# Nanobody replacements at the surface of a Zoogloea phage tail assembly protein

Target, a phage tail assembly protein from Zoogloea: MTATTNTTAGKAGSLTTVELDHPITRGETEIRSVQIRKPKAGDLRGVSLSDLFDMKADTVMAVLPRVSTPTLAPHEINQLEVADLFKFSVRLVAVLLPAEAQQEVTQLGLN

Starting nanobody (both chains are numbered sequentially): DVQLVESGGGLVQPGGSLRLSCAASESIISSLYLAWYRQGPGEQRELVAVIFGNTNTLYADSVKGRFTISRDNAKNMVYLLMSNLRPEDTAVYYCNRLAGGPWGQGTQVTVSS

Predicted structure:
């Protein structure tokens, strides 16, 4: 609880950043954290918004390459541990909300 | 603008149950984040439950395990099933979209012996 009262502290990018429990290996390097930007309409082409808000895996996995930095390849997404995919799902829902709604949900303890 | 009208409140004893309803004036199928709020005596309105999409739900810690938000798109209804009610659940309950427009009249829930 106390950590959430200071949500603006050093973890300030938490709504846009996913820290992976199981880093993705790219040759000699690892991706340990991935930034998720707010999707624009083109990023959601061909996907159901209702499915995305339901956090359906196929939908989340289709959107991730379009909004991730570094850009995640489909084969990397297919190999994610489920716990890490869930983290991405939560972040995608959070960044789709209007700014005021994001604040309300954060106060509710979106983890 | 979708108009949302709350109903189903009443007087109930501690430990009791109540189902609140929220009737929408238009189809809610495209409403992606619907919520229940409450405002107790002398308190600020607080968010108690959210449904994202059709099935993804989030609750305040104070109601987790006791309240269930749901929606019925065919009937244009949002529900809050409240169980194991406590005196601190006494409040006017409102439904709205997250960060939504004007508030309705709400529905009073009073939990007392």
């Amino acid at each position: 609880m106390t950590a959430t009262t200071n949500t603006t502290a050093g973890k300030a990018g938490s709504l846009t950043t996913v820290e992976l429990d199981h880093p993705i290996t790219r040759g000699e390097t690892e991706i340990r954290s991935v930034q998720i930007r707010k999707p624009k309409a083109g990023d959601l082409r061909g996907v159901s918004l209702s499915d995305l808000f339901d956090m359906k895996a196929d939908t989340v996995m289709a959107v991730l390459p379009r909004v991730s930095t570094p850009t995640l390849a489909p084969h990397e997404i297919n190999q994610l541990e489920v716990a890490d995919l869930f983290k991405f799902s939560v972040r995608l829902v959070a960044v789709l909300l209007p700014a005021e709604a994001q604040q309300e949900v954060t106060q509710l303890g979106l983890n | 603008d979708v108009q949302l009208v709350e109903s189903g409140g009443g007087l109930v004893q501690p430990g009791g149950s109540l189902r609140l309803s929220c009737a929408a004036s238009e189809s809610i199928i495209s409403s992606l984040y619907l919520a229940w709020y409450r405002q107790g005596p002398g308190e600020q309105r607080e968010l108690v439950a959210v449904i994202f999409g059709n099935t993804n739900t989030l609750y305040a810690d104070s109601v987790k395990g006791r309240f269930t938000i749901s929606r019925d798109n065919a009937k244009n209804m949002v529900y809050l099933l409240m169980s194991n009610l406590r005196p601190e659940d006494t409040a006017v309950y409102y439904c709205n979209r997250l960060a939504g427009g004007p508030w309705g009249q709400g529905t009073q829930v009073t939990v007392s012996s």

Every structure and effect described here comes from computational prediction, not from measurement.

## CDR3 and CDR2 at the target's acidic residues

Q: Give a verdict on A99R in the nanobody's CDR3: is predicted binding tighter, looser or the same?

A: Looser, so the starting design remains the reference, meaning the best design so far. Binder Ala99 rests against target Glu100 and Ala101, and its backbone hydrogen-bonds to Glu104. Arginine would seem to suit these acidic neighbours, but the mutant cannot be placed reliably, leaving the loss unexplained.

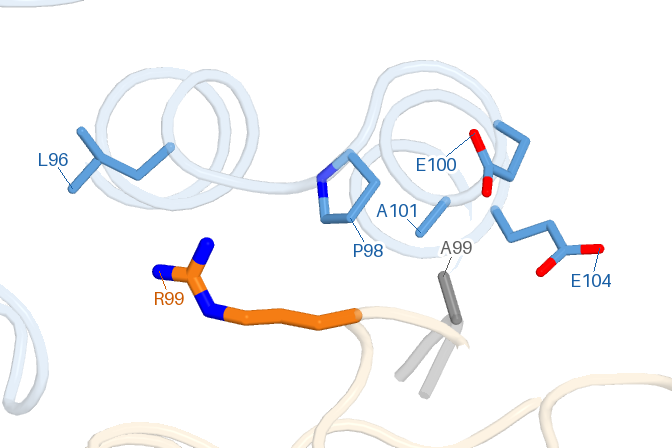
A99R near target Glu100, Ala101 and Glu104, with the old side chain gray, the new one orange and target residues blue. Here and below, any dashes link polar atoms that lie close in one sampled model; a bond that most other predictions lack is treated as absent in the text.

Q: Compare the N56L plus A99P mutant with the reference: which is predicted to bind more tightly?

A: The reference. In CDR2, binder Asn56 hydrogen-bonds to the backbone of target Phe53 and touches Asp54 and Met55. Leucine's side chain cannot form hydrogen bonds, and proline removes the backbone NH at binder position 99. Either could hurt, but the mutant's placement is too uncertain to tell.

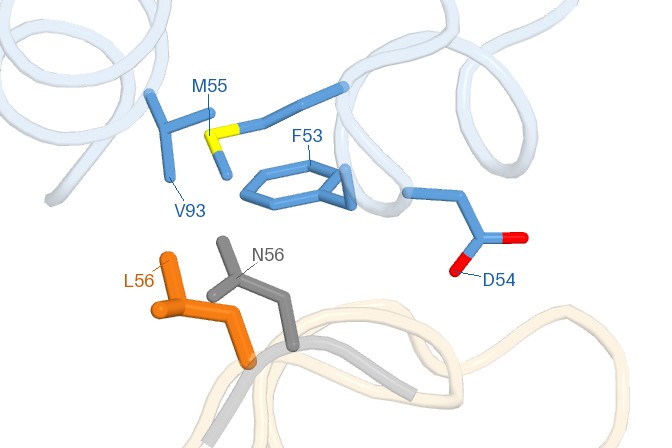
N56L beside target Phe53, Asp54 and Met55.

Q: If T55S were made in CDR2, would predicted binding suffer?

A: Yes, severely. Binder Thr55 hydrogen-bonds to target Asp54 through both backbone and side chain. Serine keeps the hydroxyl, yet no dependable binding arrangement emerges. Threonine's extra methyl group may help hold the loop in shape.

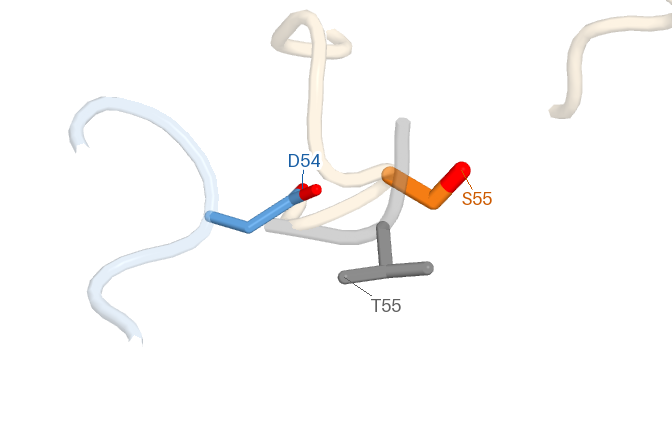
T55S beside target Asp54, with the mutant overlaid on the reference pose.

## The target's hydrophobic surface

Q: What is the verdict on Y33P in CDR1: tighter, looser or the same in the model?

A: Tighter, and this mutant becomes the reference. Binder Tyr33 lies against target Phe53, Leu97 and Pro98, whereas proline reaches only Phe53. The binder also loses contacts from Leu32, Phe52 and Asn56, but its Gly53 and Asn56 gain backbone hydrogen bonds to target Asp54. The smaller, rigid residue may let CDR2 settle more favorably.

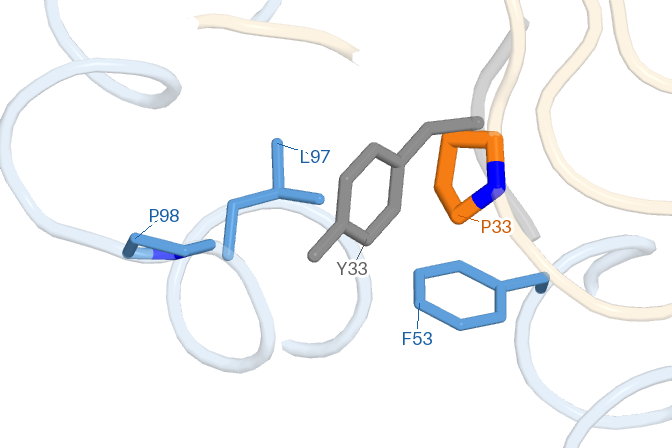
Y33P near target Phe53, Leu97 and Pro98.

Q: Which has the stronger predicted binding, the CDR2 mutant L58M or the reference?

A: The reference. Binder Leu58 sits against target Val105, Leu108 and Leu110. Methionine, also hydrophobic, keeps all of these and adds Gly109, so the contacts do not account for the decline.

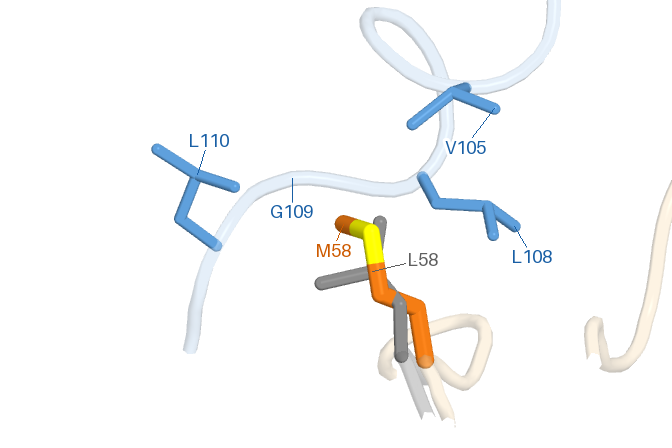
L58M among target Val105, Leu108, Gly109 and Leu110.

Q: Would making F52Y and N54Y together in CDR2 harm predicted binding?

A: Yes, greatly. Binder Phe52 nestles among target Phe53, Val93, Val105 and Leu110, while binder Asn54 hydrogen-bonds to target Ser50 and, through its backbone, Asp54. The mutant has no trustworthy placement. A hydroxyl in that oily patch may be costly, or a ring at position 54 may crowd the loop; the effects cannot be separated.

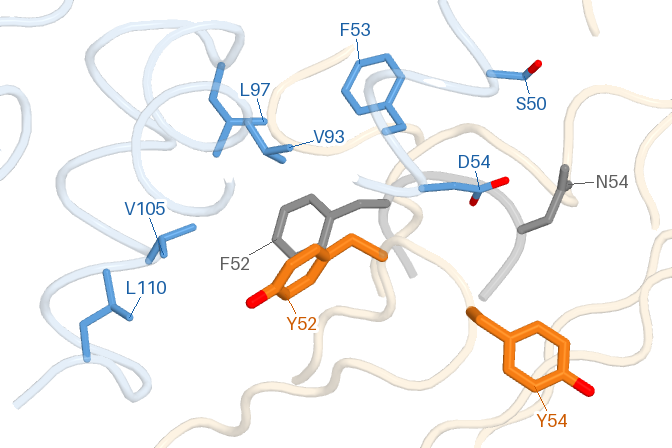
F52Y and N54Y near target Ser50, Phe53, Asp54, Val93 and Val105.

Q: Judge L98E in CDR3: is the modelled binding tighter, looser or the same?

A: Much looser. Binder Leu98 covers target Leu97, Ala101 and Val105, all nonpolar, and with glutamate the model finds no convincing fit. Burying a negative charge there, close to target Glu104, is probably unfavorable.

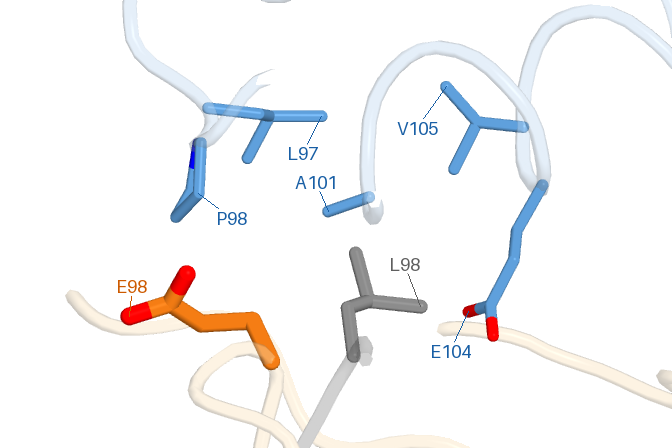
L98E near target Leu97, Ala101, Glu104 and Val105, with the mutant overlaid on the reference pose.

## CDR3 and its CDR2 partners

Q: With Pro33 now in the binder, compare A99R with the reference: which is predicted to bind more tightly?

A: The A99R mutant, which becomes the reference. Binder Ala99 touches target Glu100 and Ala101; arginine lies along Glu100 and Glu104 and forms a salt bridge with Glu104. Binder framework residue Leu47 also gains contact with target Val105. Charge pairing plausibly helps, but the same replacement fares worse alongside Tyr33, so its benefit depends on the rest of the binder.

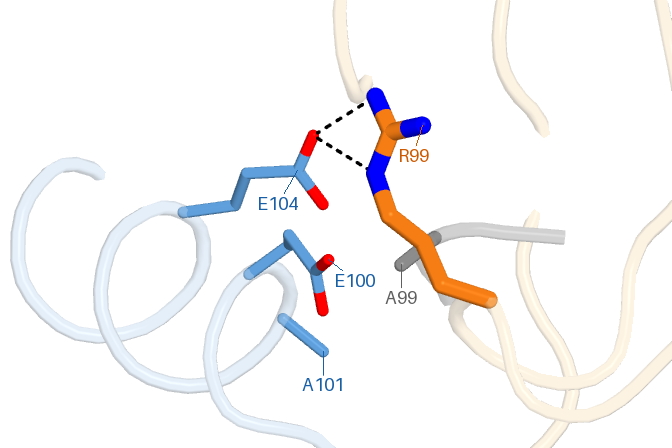
A99R beside target Glu100, Ala101 and Glu104.

Q: If F52L and G100D were made together, would predicted binding suffer?

A: No, it would improve, and both replacements join the reference. Binder Leu52 keeps target Phe53 and Val93 but gives up Val105 and Leu110. Binder Asp100 rests on target Pro98, which glycine only grazes. Binder Leu98 trades target Leu97 for Pro98, and binder Gly53 loses its hydrogen bond to target Asp54. The fit may be better overall, but neither replacement can be credited alone.

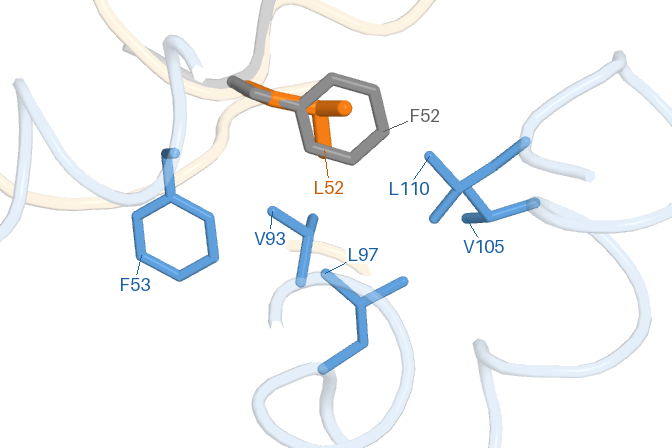
F52L near target Phe53, Val93, Val105 and Leu110.

Q: Give a verdict on N56H with Y59N, both in CDR2: tighter, looser or the same predicted binding?

A: About the same, so the reference stays. Like asparagine, binder His56 hydrogen-bonds to target Phe53's backbone and, through its own backbone, to Asp54; it also leans on Asp54 and Met55. Binder residue 59 merely brushes target Leu108 in either form. Preserving the hydrogen bonds may be what matters.

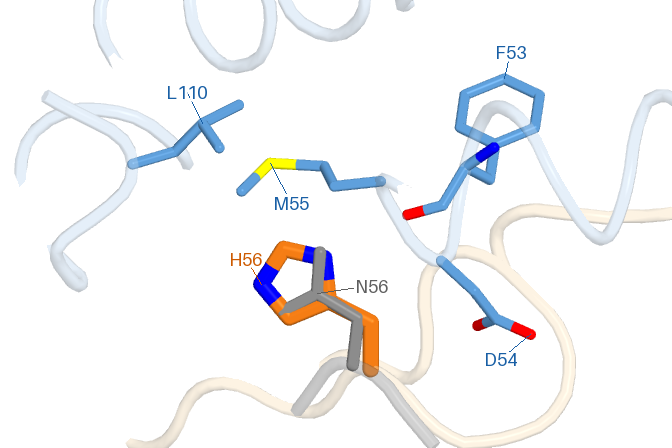
N56H beside target Phe53, Asp54 and Met55.

Q: Set Y59V plus D100L against the reference: which is expected to bind more tightly?

A: Neither; they look equivalent, and the reference is kept. Binder Val59 is as marginal to target Leu108 as tyrosine is, and binder Leu100 rests on target Pro98 as aspartate does. This suggests that position 100 does not need a charge.

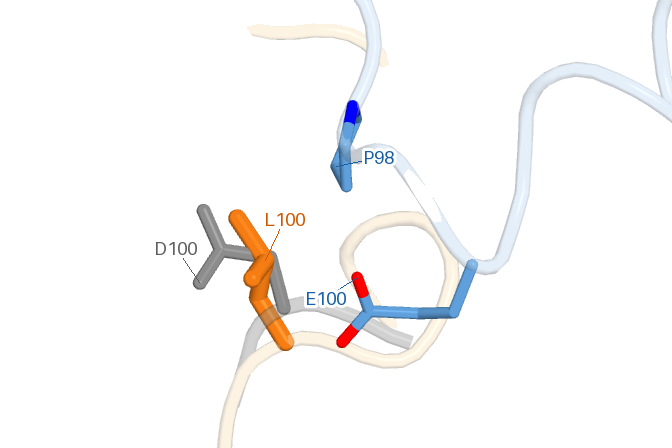
D100L near target Pro98 and Glu100.

Q: Would L98P in CDR3 weaken the predicted binding?

A: Yes, it would. Binder Leu98 fits against target Pro98, Ala101 and Val105, while proline only skims the first two. New contacts from binder Pro33 to target Leu97 and binder Arg99 to target Ala101 do not compensate. The patch seems to need a longer nonpolar side chain.

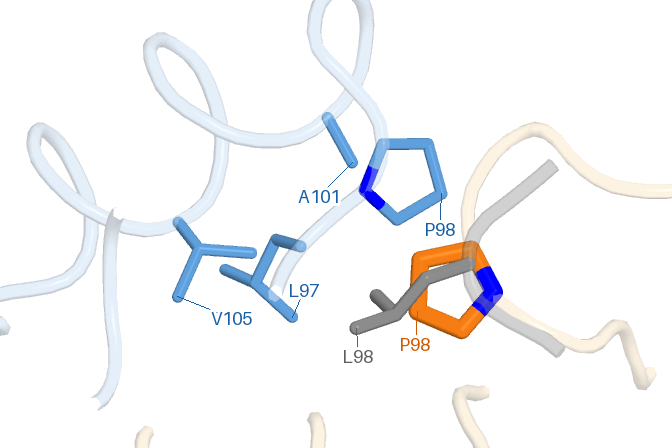
L98P near target Pro98, Ala101 and Val105.

## CDR2 beside target Asp54 and Leu108

Q: How does N54E fare in the prediction: tighter, looser or the same?

A: About the same, and it is not carried forward. Binder Asn54 now holds target Asp54 only by a backbone hydrogen bond, which glutamate preserves. Reliance on the backbone may explain why an acid is tolerated so near another.

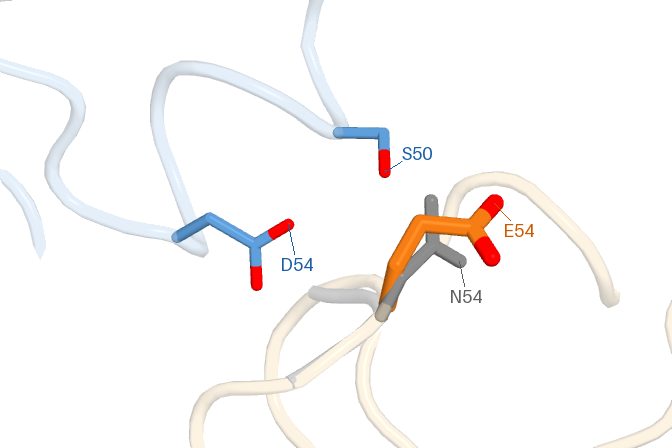
N54E near target Ser50 and Asp54.

Q: Between N54Q and the reference, which is modelled as the tighter binder?

A: Neither stands out, so the reference is unchanged. Binder Gln54 keeps the backbone bond to target Asp54 and adds a hydrogen bond to target Ser50. Such a bond may gain little if it simply replaces one to water.

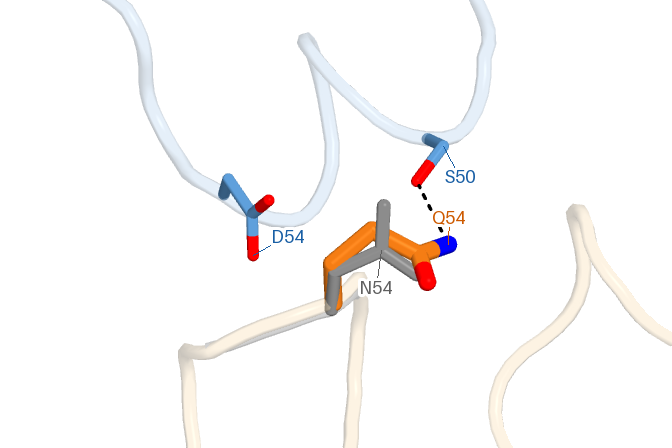
N54Q near target Ser50 and Asp54.

Q: If L58Y were made, would predicted binding suffer?

A: No, it would hold roughly steady, and leucine stays. Both residues at binder position 58 lie against target Leu108, Gly109 and Leu110. This nonpolar edge apparently has room for a ring without rewarding it.

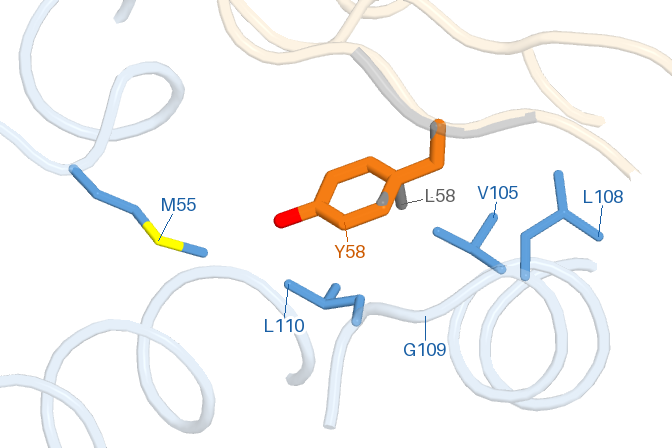
L58Y beside target Leu108, Gly109 and Leu110.

## Side-chain size across the CDRs

Q: Give a verdict on L32F in CDR1 with L52V in CDR2: is predicted binding tighter, looser or the same?

A: Far looser. Binder Leu32 grazes target Leu49, and phenylalanine makes no lasting contact. Binder Val52 keeps target Phe53 but loses Val93, and binder Asn56 loses its backbone bond to target Asp54. Binder Pro33 gains target Leu97 and binder Asn54 bonds to target Ser50, without rescuing the mutant. Valine may be too short, though L32F could share the blame.

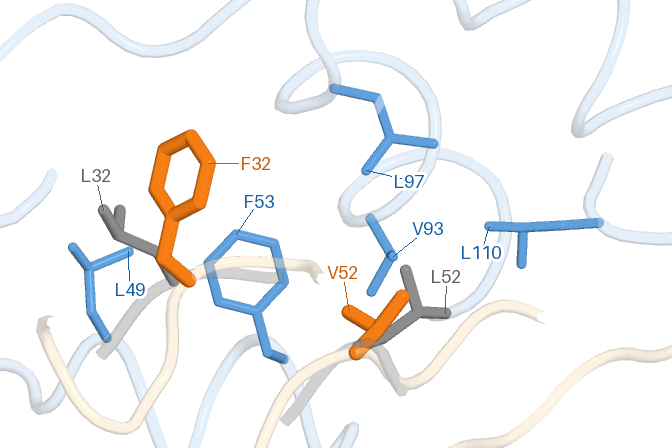
L52V and L32F near target Leu49, Phe53 and Val93.

Q: Compare T55I plus L98G with the reference: which is predicted to hold the target more tightly?

A: The reference, by a wide margin. Binder Ile55 touches target Asp54 and keeps the backbone bond, but lacks threonine's side-chain bond. Binder Gly98 abandons target Pro98, Ala101 and Val105. Binder Tyr37 also lets go of target Glu104, and binder Asp100 of target Pro98. Two anchors seem to weaken at once, and their shares are unknown.

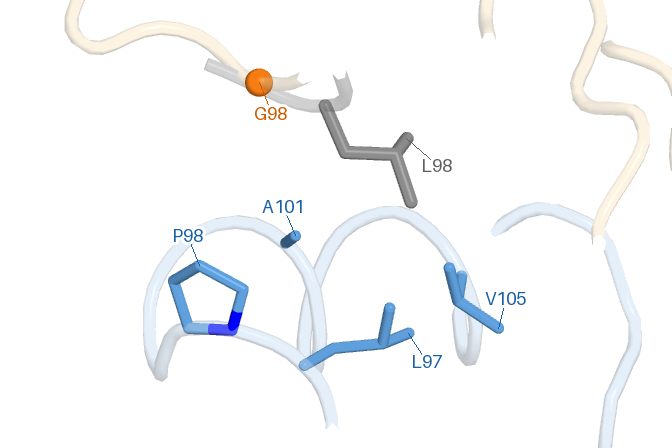
L98G near target Pro98, Ala101 and Val105.

Q: Would L52F together with G53H damage predicted binding?

A: Yes, badly, and the nanobody shifts on the target. Binder Phe52 meets target Met55 and Val93, where leucine meets Phe53 and Val93. Binder Gly53 skims target Ser50, Phe53 and Asp54; histidine skims only Asp54. Binder Thr55 loses its hydrogen bonds to target Asp54, and binder Asn56 its bond to target Phe53, despite new contacts from binder Val50 and Asn54. Earlier references accommodate Phe52, so crowding by histidine is the likelier cause, though it is not tested alone.

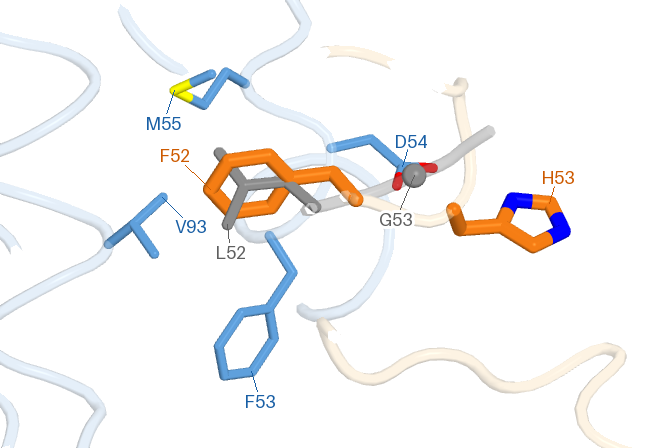
L52F and G53H near target Phe53, Asp54, Met55 and Val93, with the old binder overlaid on the new pose.

## The whole interface

The best design carries Y33P, F52L, A99R and G100D. Its modelled interface is confident, and its predicted binding is far better than that of the starting nanobody.

Final nanobody: DVQLVESGGGLVQPGGSLRLSCAASESIISSLPLAWYRQGPGEQRELVAVILGNTNTLYADSVKGRFTISRDNAKNMVYLLMSNLRPEDTAVYYCNRLRDGPWGQGTQVTVSS

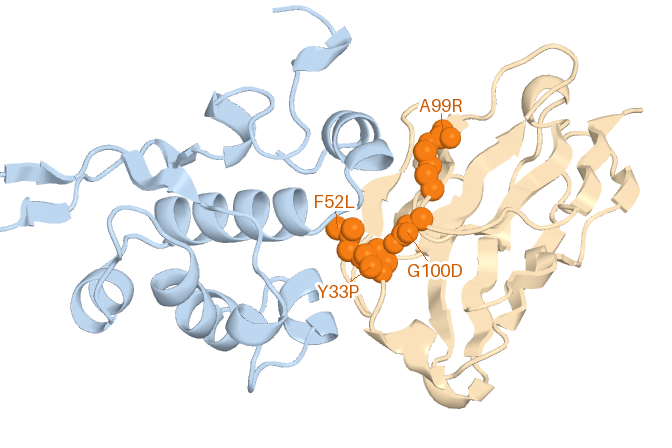
The final complex, with the target pale blue, the binder pale orange and side chains that differ from the start as orange spheres.

The predictions favor nonpolar side chains on the target's hydrophobic surface: proline rather than tyrosine at binder position 33 against target Phe53, leucine at 52 against Phe53 and Val93, and leucine at 98 against Pro98, Ala101 and Val105. Binder Leu47 and either leucine or tyrosine at 58 cover target Leu108.

Around target Asp54, they favor an intact CDR2 hydrogen-bond network, with glycine at binder position 53, threonine at 55 and asparagine or histidine at 56. Target Glu104 is met by binder Tyr37 and by Arg99, which helps once Pro33 is present. Binder positions 54, 59 and 100 tolerate some variety.

The predictions argue against a charge or a shortened side chain at binder position 98, serine at 55 and methionine at 58. On the weaker evidence of paired replacements, they also discourage valine or tyrosine at 52, bulk at 53 and leucine at 56.